# Refining a nanobody against a Bacteroidota toxin subunit

The target is the toxin subunit of a Bacteroidota toxin-antitoxin system, or possibly one domain of it: MNKQTIISSIKAEKPYLEKHFGVKEIALFGSYSRDEQTENSDIDIFVSINKPSYRLLMGLYAYLEKKLNAKIDILRKGPHISERFLKQIHKDLIYV

The starting nanobody (VHH) is: EVQLVESGGGLVQPGGSLTLSCAASGSISSIIFSAWYRQAPGKKRELVAGIVKDGDIIYMDSVKGRFTISRDNAKNSVYLQMNSLRAEDTAVYYCAALAYDALPFSFIRLYWGQGTLVTVSS

The predicted pose of the binder on its target:
């Protein structure tokens, strides 16, 4: 599975993600966004969510792991996200 | 780095009891949701019980009244008391935690333990 396949899959699911999980923004980052993934790499996904709850976050993990057929790592944008961390991953972010 | 370590699994007869423990190590700033999941051979992992930060508790229907989840915040530990065990409760039990990272508290991550086997047989 490569960057373009992941982006296409998420783009196809975006209306569902917005409606059922409150996703506002979703981006790919990490090794898959850089085309540096190995067979053991997790898919790193950055999200912002309007009204986060444990139910939405657990559901989102289950939904995306099923749709992407892969282990994922979801980082949620929050009020305390550091500007330093954002700058570190900024060039990797591919918003869908 | 956060690690979840399960213990307390084993072999037990139908109608017996077990207590599972899950200890968190490493730097956890705030736990949003703690849960036990289980996976029987050939089946998908399913939620058994969960406890939310504010105290709300969730059980799957088939374990309600038999299993009790609890949390000891001082020990960073979550427990699952399993009573009236049945053969269908046989599975690997996994501890899960949805939590903010240790500083900065900007990212929510889902952590899993390695699993502890529970076998219920005559």
């Amino acid at each position: 599975m490569n960057k373009q396949t992941i982006i296409s899959s998420i783009k196809a699911e975006k209306p569902y993600l917005e409606k059922h999980f409150g996703v506002k923004e979703i981006a790919l980052f990490g090794s898959y966004s850089r085309d540096e993934q190995t067979e053991n790499s997790d898919i790193d996904i950055f999200v912002s969510i309007n009204k986060p709850s444990y139910r939405l976050l657990m559901g989102l993990y289950a939904y995306l792991e099923k749709k992407l057929n892969a282990k994922i790592d979801i980082l949620r944008k929050g009020p305390h996200i550091s500007e330093r961390f954002l700058k570190q991953i900024h060039k990797d972010l591919i918003y869908v | 780095e956060v690690q979840l370590v399960e213990s307390g699994g084993g072999l037990v007869q139908p109608g017996g009891s077990l207590t599972l423990s899950c200890a968190a190590s490493g730097s956890i700033s705030s736990i949003i949701f703690s849960a036990w999941y289980r996976q029987a051979p050939g089946k998908k992992r399913e939620l058994v019980a969960g406890i939310v930060k504010d105290g709300d508790i969730i059980y799957m229907d088939s374990v309600k009244g038999r299993f009790t989840i609890s949390r000891d915040n001082a020990k960073n530990s979550v427990y699952l008391q399993m009573n009236s065990l049945r053969a269908e409760d046989t599975a690997v039990y996994y501890c899960a935690a949805l939590a903010y990272d240790a500083l900065p508290f900007s990212f929510i991550r889902l952590y899993w333990g390695q699993g502890t086997l529970v076998t219920v047989s005559s």

The target site includes helical residues Y54, R55, L57, M58, Y61 and F85, a strand from I72 to R76, and loop residues F29, D42 and H80. Numbering runs sequentially along each chain, not by an antibody scheme. All structures and outcomes here are computed, not measured in an experiment.

## 1. D101Y, S106G, R109K

With D101Y, S106G and R109K in CDR3, the mutant scores above the starting nanobody and becomes the working design. A reliable pose appears where there was none. Binder K109 forms salt bridges with target D42 and D73 and a hydrogen bond to the I72 backbone. Binder Y101 hydrogen-bonds to target D73, while G106 grazes target L75 and H80. Removing an aspartate near an acidic patch may help, but the changes are not tested separately.

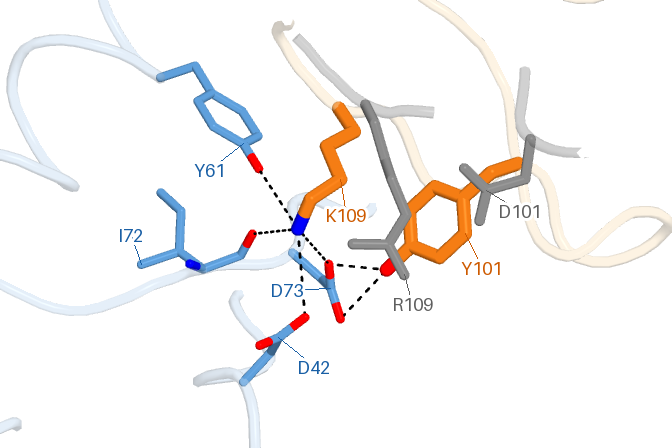
R109K and D101Y near target D42, I72 and D73, with the old binder laid onto the new pose, old side chains gray, new ones orange and target residues blue. Only one of the repeated predictions is pictured each time, with dashes for its possible hydrogen bonds; the text counts only contacts that most of the models share.

## 2. F107L, I108L

Together, F107L and I108L in CDR3 are predicted to impair binding. In the working design, F107 rests against target F29, D73, L75 and F85, while I108 meets target L57 and shares a backbone hydrogen bond with I74. The mutant cannot be placed reliably, so its contacts offer no explanation.

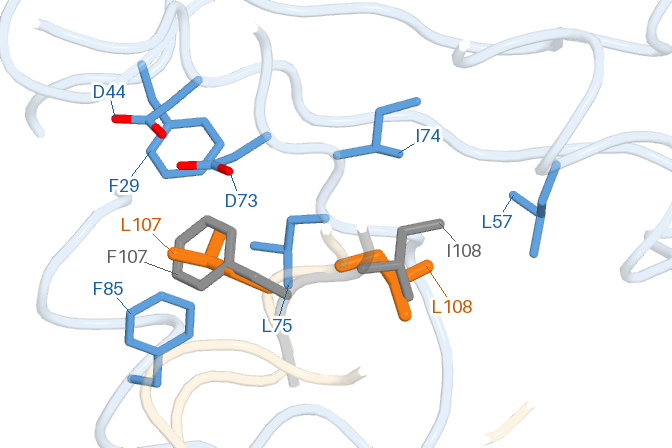
F107L and I108L beside target F29, L57, I74, L75 and F85.

## 3. F33L, A35S, A97E

Combining F33L and A35S in CDR1 with A97E in CDR3 gives a mutant that scores far below the working design. All three original residues touch target M58, A97 only lightly, and F33 also meets target Y54. No dependable pose remains. Polar or charged groups may be poor neighbours for the hydrophobic methionine.

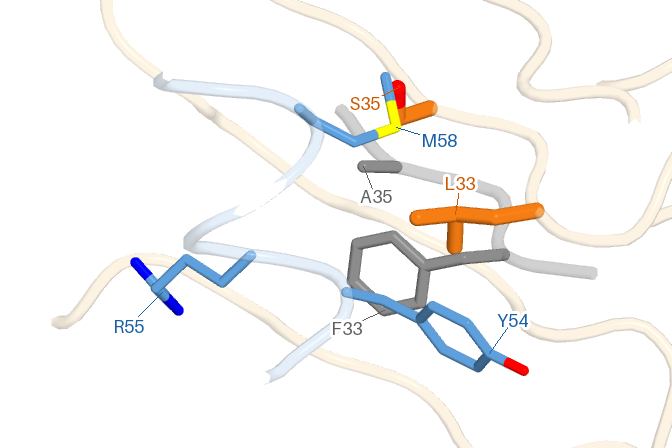
F33L and A35S near target Y54, R55 and M58.

## 4. I58L, F105P

Predicted binding weakens with I58L in CDR2 and F105P in CDR3. Binder I58 has no lasting target contact at this stage, whereas F105 lies against target F85. Proline removes an aromatic ring and constrains the loop, which could explain why the mutant's pose is uncertain.

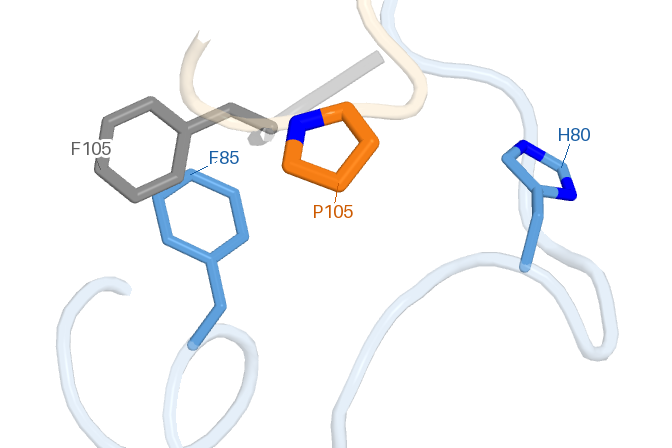
F105P beside target H80 and F85.

## 5. A97K, L98F, G106S

The CDR3 mutant A97K, L98F, G106S scores far below the working design and lacks a trustworthy pose. Beforehand, binder A97 brushes target M58, L98 contacts target Y54 and L57, and G106 skims target L75 and H80. Every replacement is larger, so crowding is plausible, as is a penalty for placing charge beside methionine.

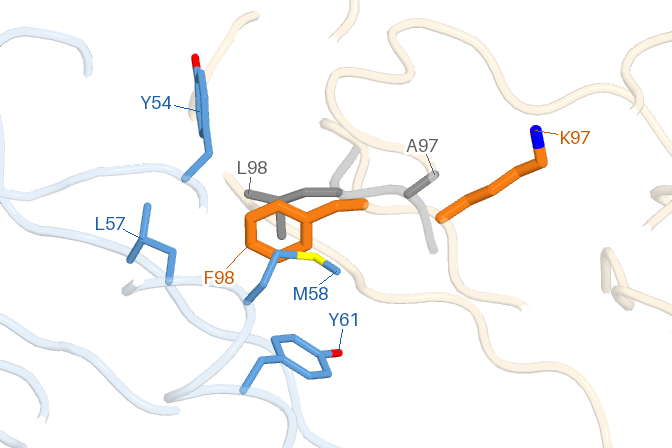
L98F and A97K near target Y54, L57, M58 and Y61.

## 6. Y100Q, Y101H, I108M

Y100Q, Y101H and I108M, all in CDR3, are predicted to impair binding. They alter Y100's faint contact with target H80, Y101's hydrogen bond to target D73, and the side chain facing target L57. Without a settled pose for the mutant, the cause stays open.

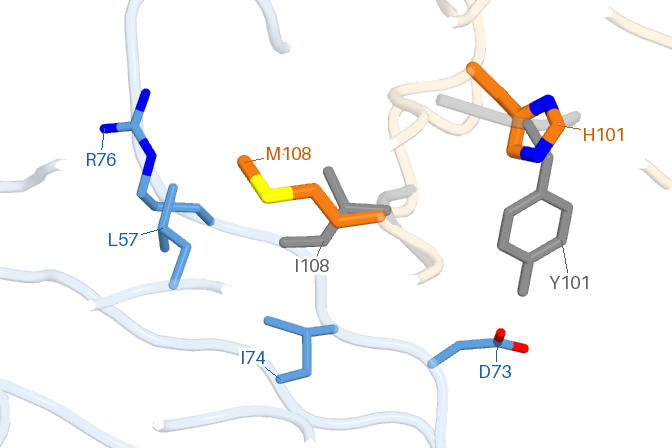
I108M and Y101H near target L57, D73 and I74.

## 7. I108L, L110A

The CDR3 pair I108L and L110A is predicted to improve binding and joins the working design. Binder L108 keeps the backbone hydrogen bond to target I74, but now nestles against target Y61 and I74 instead of L57. Binder L110 touched target M58, Y61 and A62; the smaller A110 stays against Y61 and hydrogen-bonds to it through its own backbone.

The pose also shifts. Binder K53, D56 and L98 gain contacts with target Y54, R55 and Y61, respectively, while F33 leaves target Y54, and A35 and Y37 leave target M58. Trimming position 110 may permit this rearrangement. I108L also appears in mutant 2, a reminder to judge each change alongside its partners.

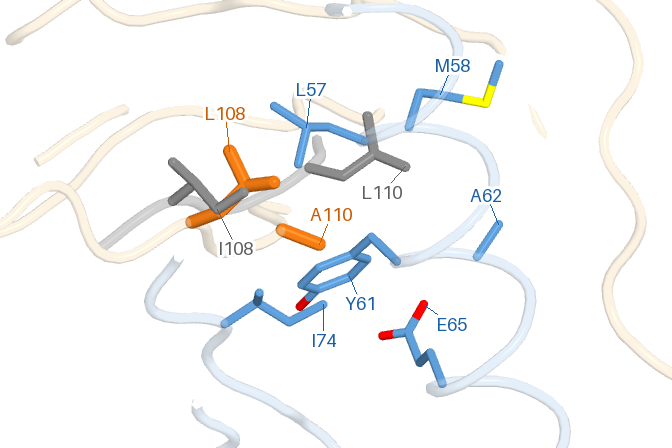
I108L and L110A beside target L57, M58, Y61 and I74.

## 8. P104I, F107L

With P104I and F107L in CDR3, the mutant scores far below the working design. Binder F107 reaches target F29, L75 and F85, but leucine retains only L75. I104 loses proline's light touch on target H80. Elsewhere, binder L108 loses its packing against target I74, and CDR2 contacts with target Y54 and R55 give way to CDR1 and framework contacts. Proline may have been holding the loop in a useful shape.

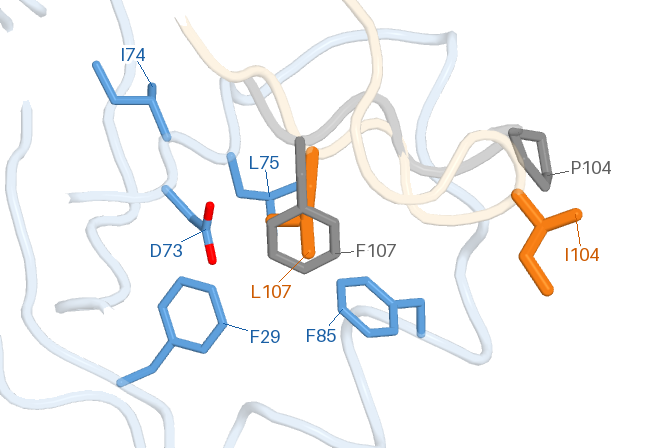
F107L and P104I near target F29, L75 and F85.

## 9. I58E

On its own, I58E in CDR2 is predicted to impair binding. Glutamate keeps isoleucine's contact with target R55 and adds a salt bridge, yet binder D56 loses its own bridge to that arginine. Binder K53 and L98 also lose contacts, while F33, Y37 and L47 gain some. The new ion pair appears to replace an existing one while disturbing the wider fit.

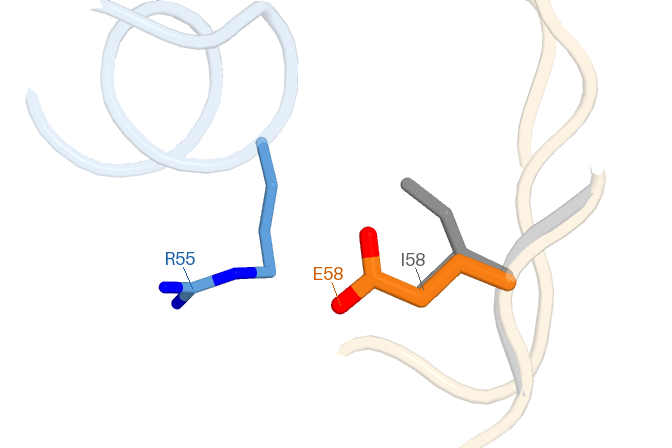
I58E beside target R55, with the old binder laid onto the new pose.

## 10. L98I, G106Y, F107L

The mutant carrying L98I, G106Y and F107L in CDR3 scores below the working design. Binder Y106 reaches further than glycine, hydrogen-bonding to target H80 and the R76 backbone. However, I98 loses target M58, L107 merely grazes the target strand, and A110 loses its hydrogen bond to target Y61. These losses seem to outweigh the gains.

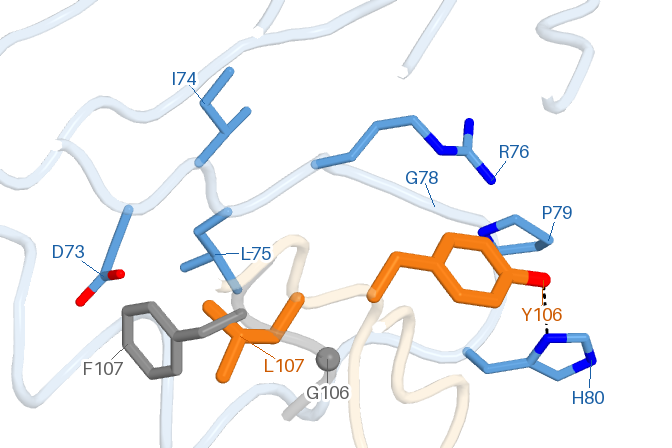
G106Y and F107L near target L75, R76, G78 and H80.

## 11. F33A

The single CDR1 change F33A is predicted to improve binding and is carried forward. Alanine still touches target M58, and binder L47 and V52 now join it there. The phenyl ring may have kept these neighbours from closing around the methionine.

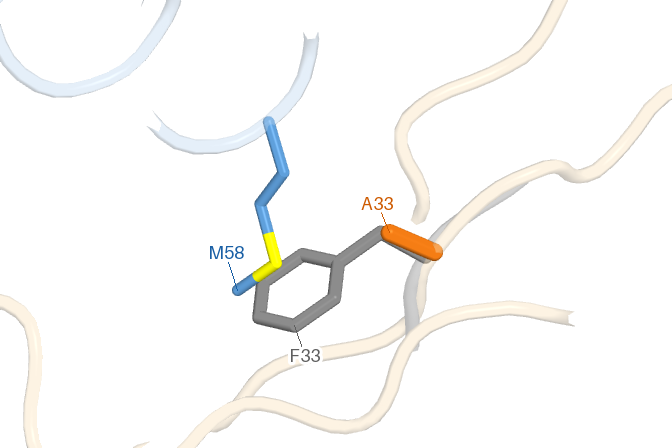
F33A beside target M58.

## 12. K53F, L98V, Y101H

K53F in CDR2, with L98V and Y101H in CDR3, scores far below the working design. Before the changes, K53 leans on target Y54, L98 spans target M58 and Y61, and Y101 hydrogen-bonds to target D73. Valine may be too short to span the helix surface, though the mutant yields no reliable pose to check.

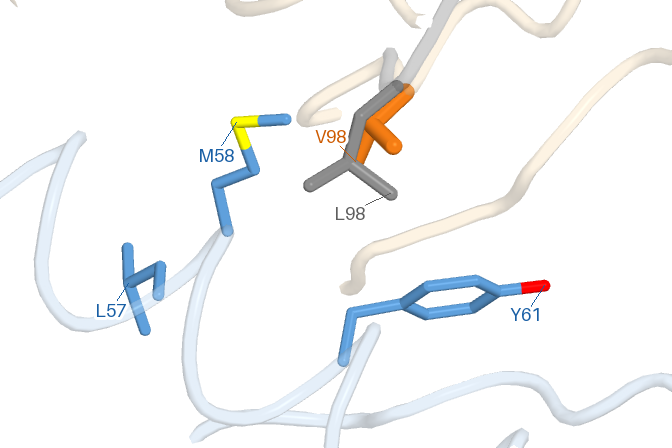
L98V near target L57, M58 and Y61.

## 13. L108R

L108R in CDR3 is predicted to impair binding severely. The leucine currently sits against target L57 and I74, with its backbone bonded to I74. Arginine leaves no credible pose, probably because its long, charged side chain does not suit this hydrophobic spot.

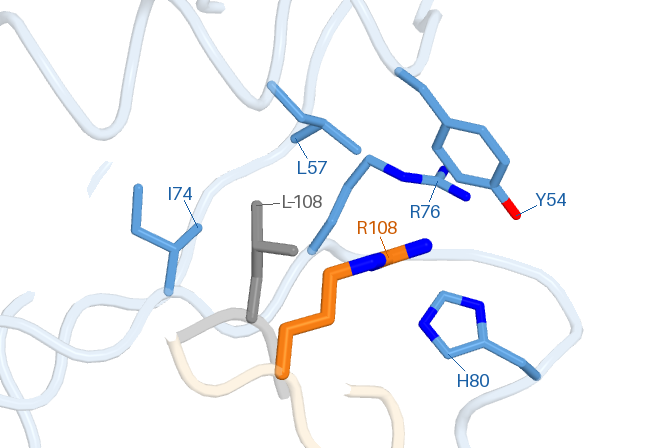
L108R near target L57, I74 and R76.

## 14. V52T, I57L, L98Y

With V52T and I57L in CDR2 and L98Y in CDR3, the mutant scores above the working design and replaces it. Binder T52 keeps target Y54 and exchanges M58 for R55. Binder position 57 goes from brushing target R55 to making a backbone hydrogen bond with it. Y98 covers target M58 and Y61 as leucine did, perhaps more fully with its broad ring. Binder D54 and L108 also gain contacts with target Y54 and Y61, respectively. No single change can take the credit.

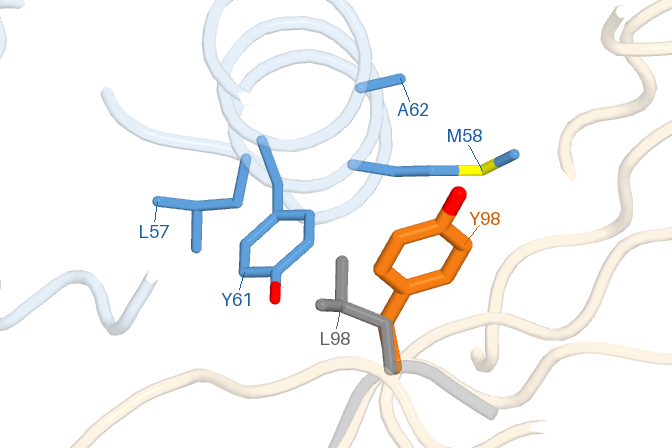
L98Y beside target M58 and Y61.

## 15. S30N, Y101S, F107L

S30N in CDR1, together with Y101S and F107L in CDR3, is predicted to improve binding, and all three are kept. Position 30 makes no stable target contact either way. S101 gives up tyrosine's contacts with target D73, while binder K109 regains a salt bridge to that aspartate. L107 trades target F29 for D73 but holds L75 and F85, and binder P104 now also meets F85. Unlike earlier F107L mutants, this one shrinks position 101, which may give the loop room to settle.

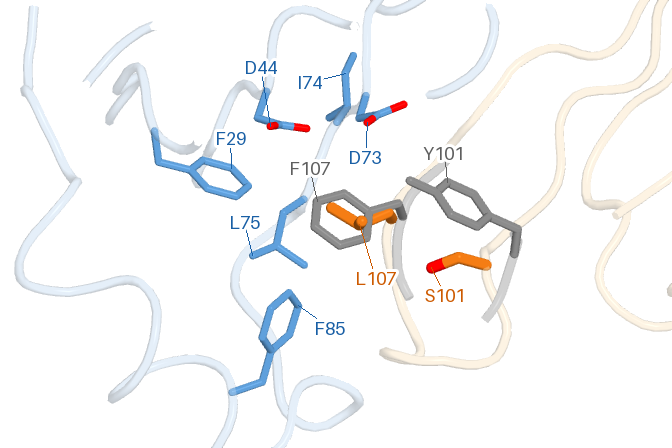
F107L and Y101S near target F29, D73, L75 and F85.

## 16. I32Y, G106T, L108R

The combination of I32Y in CDR1 with G106T and L108R in CDR3 scores far below the working design, with no dependable pose. Binder I32 had touched target Y54 and L57, G106 had skirted the target strand, and L108 had met target L57, Y61 and I74. Given mutant 13, arginine alone could account for the loss.

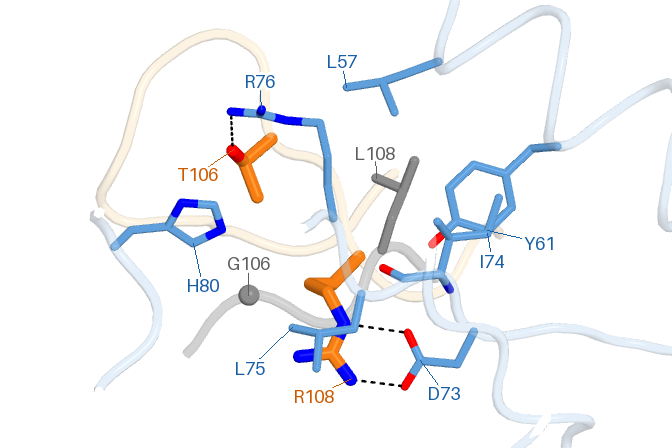
L108R and G106T near target L57, Y61, I74, L75 and R76.

## 17. F105H

The CDR3 mutant F105H scores below the working design. Phenylalanine lies against target H80, whereas histidine moves to target F85, and binder L107 loses its contact with F85. The more polar ring may disrupt how the loop covers this hydrophobic patch.

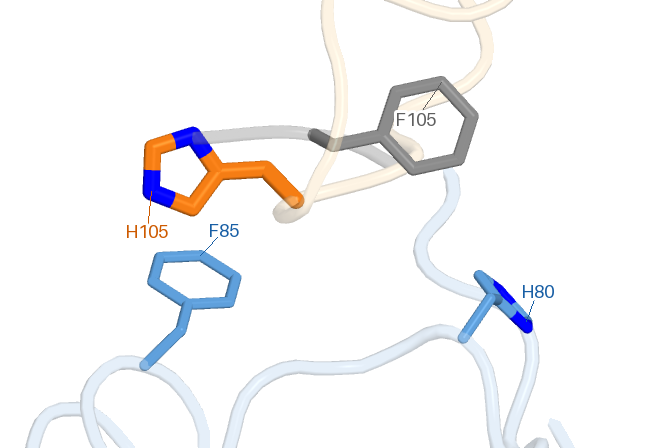
F105H beside target H80 and F85.

## The resulting design

Mutant 15 is the best overall and scores far above the start. It carries S30N, F33A, V52T, I57L, L98Y, D101S, S106G, F107L, I108L, R109K and L110A.

Its sequence is: EVQLVESGGGLVQPGGSLTLSCAASGSISNIIASAWYRQAPGKKRELVAGITKDGDLIYMDSVKGRFTISRDNAKNSVYLQMNSLRAEDTAVYYCAAYAYSALPFGLLKAYWGQGTLVTVSS

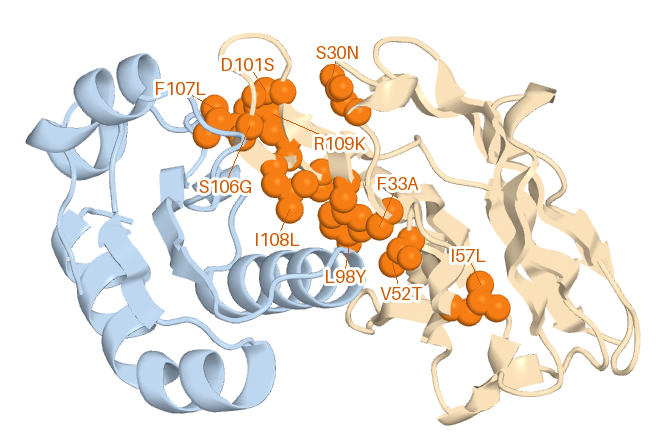
The final complex, with the target pale blue, the binder pale orange and side chains that differ from the start as orange spheres.

## What this target wants

The predictions favor a CDR3 that pairs with the target strand and covers the hydrophobic surfaces nearby. Binder L108 bonds to the target I74 backbone and fits against target L57 and Y61. Nonpolar binder residues P104, F105 and L107 cover target L75, H80 and F85, while K109 supplies a positive charge for target D42 and D73.

Along the helix, they favor small side chains at binder 33 and 110, with a broad one at 98, around target M58 and Y61. Binder I32 and CDR2 complete the interface at target Y54 and R55.

They argue against arginine at binder 108, glutamate at 58 and histidine at 105. Charge at 97, replacing P104 and enlarging G106 also look unfavorable, though these are tested only alongside other changes. Judge any new contact by what the rest of the modelled interface gives up to make it.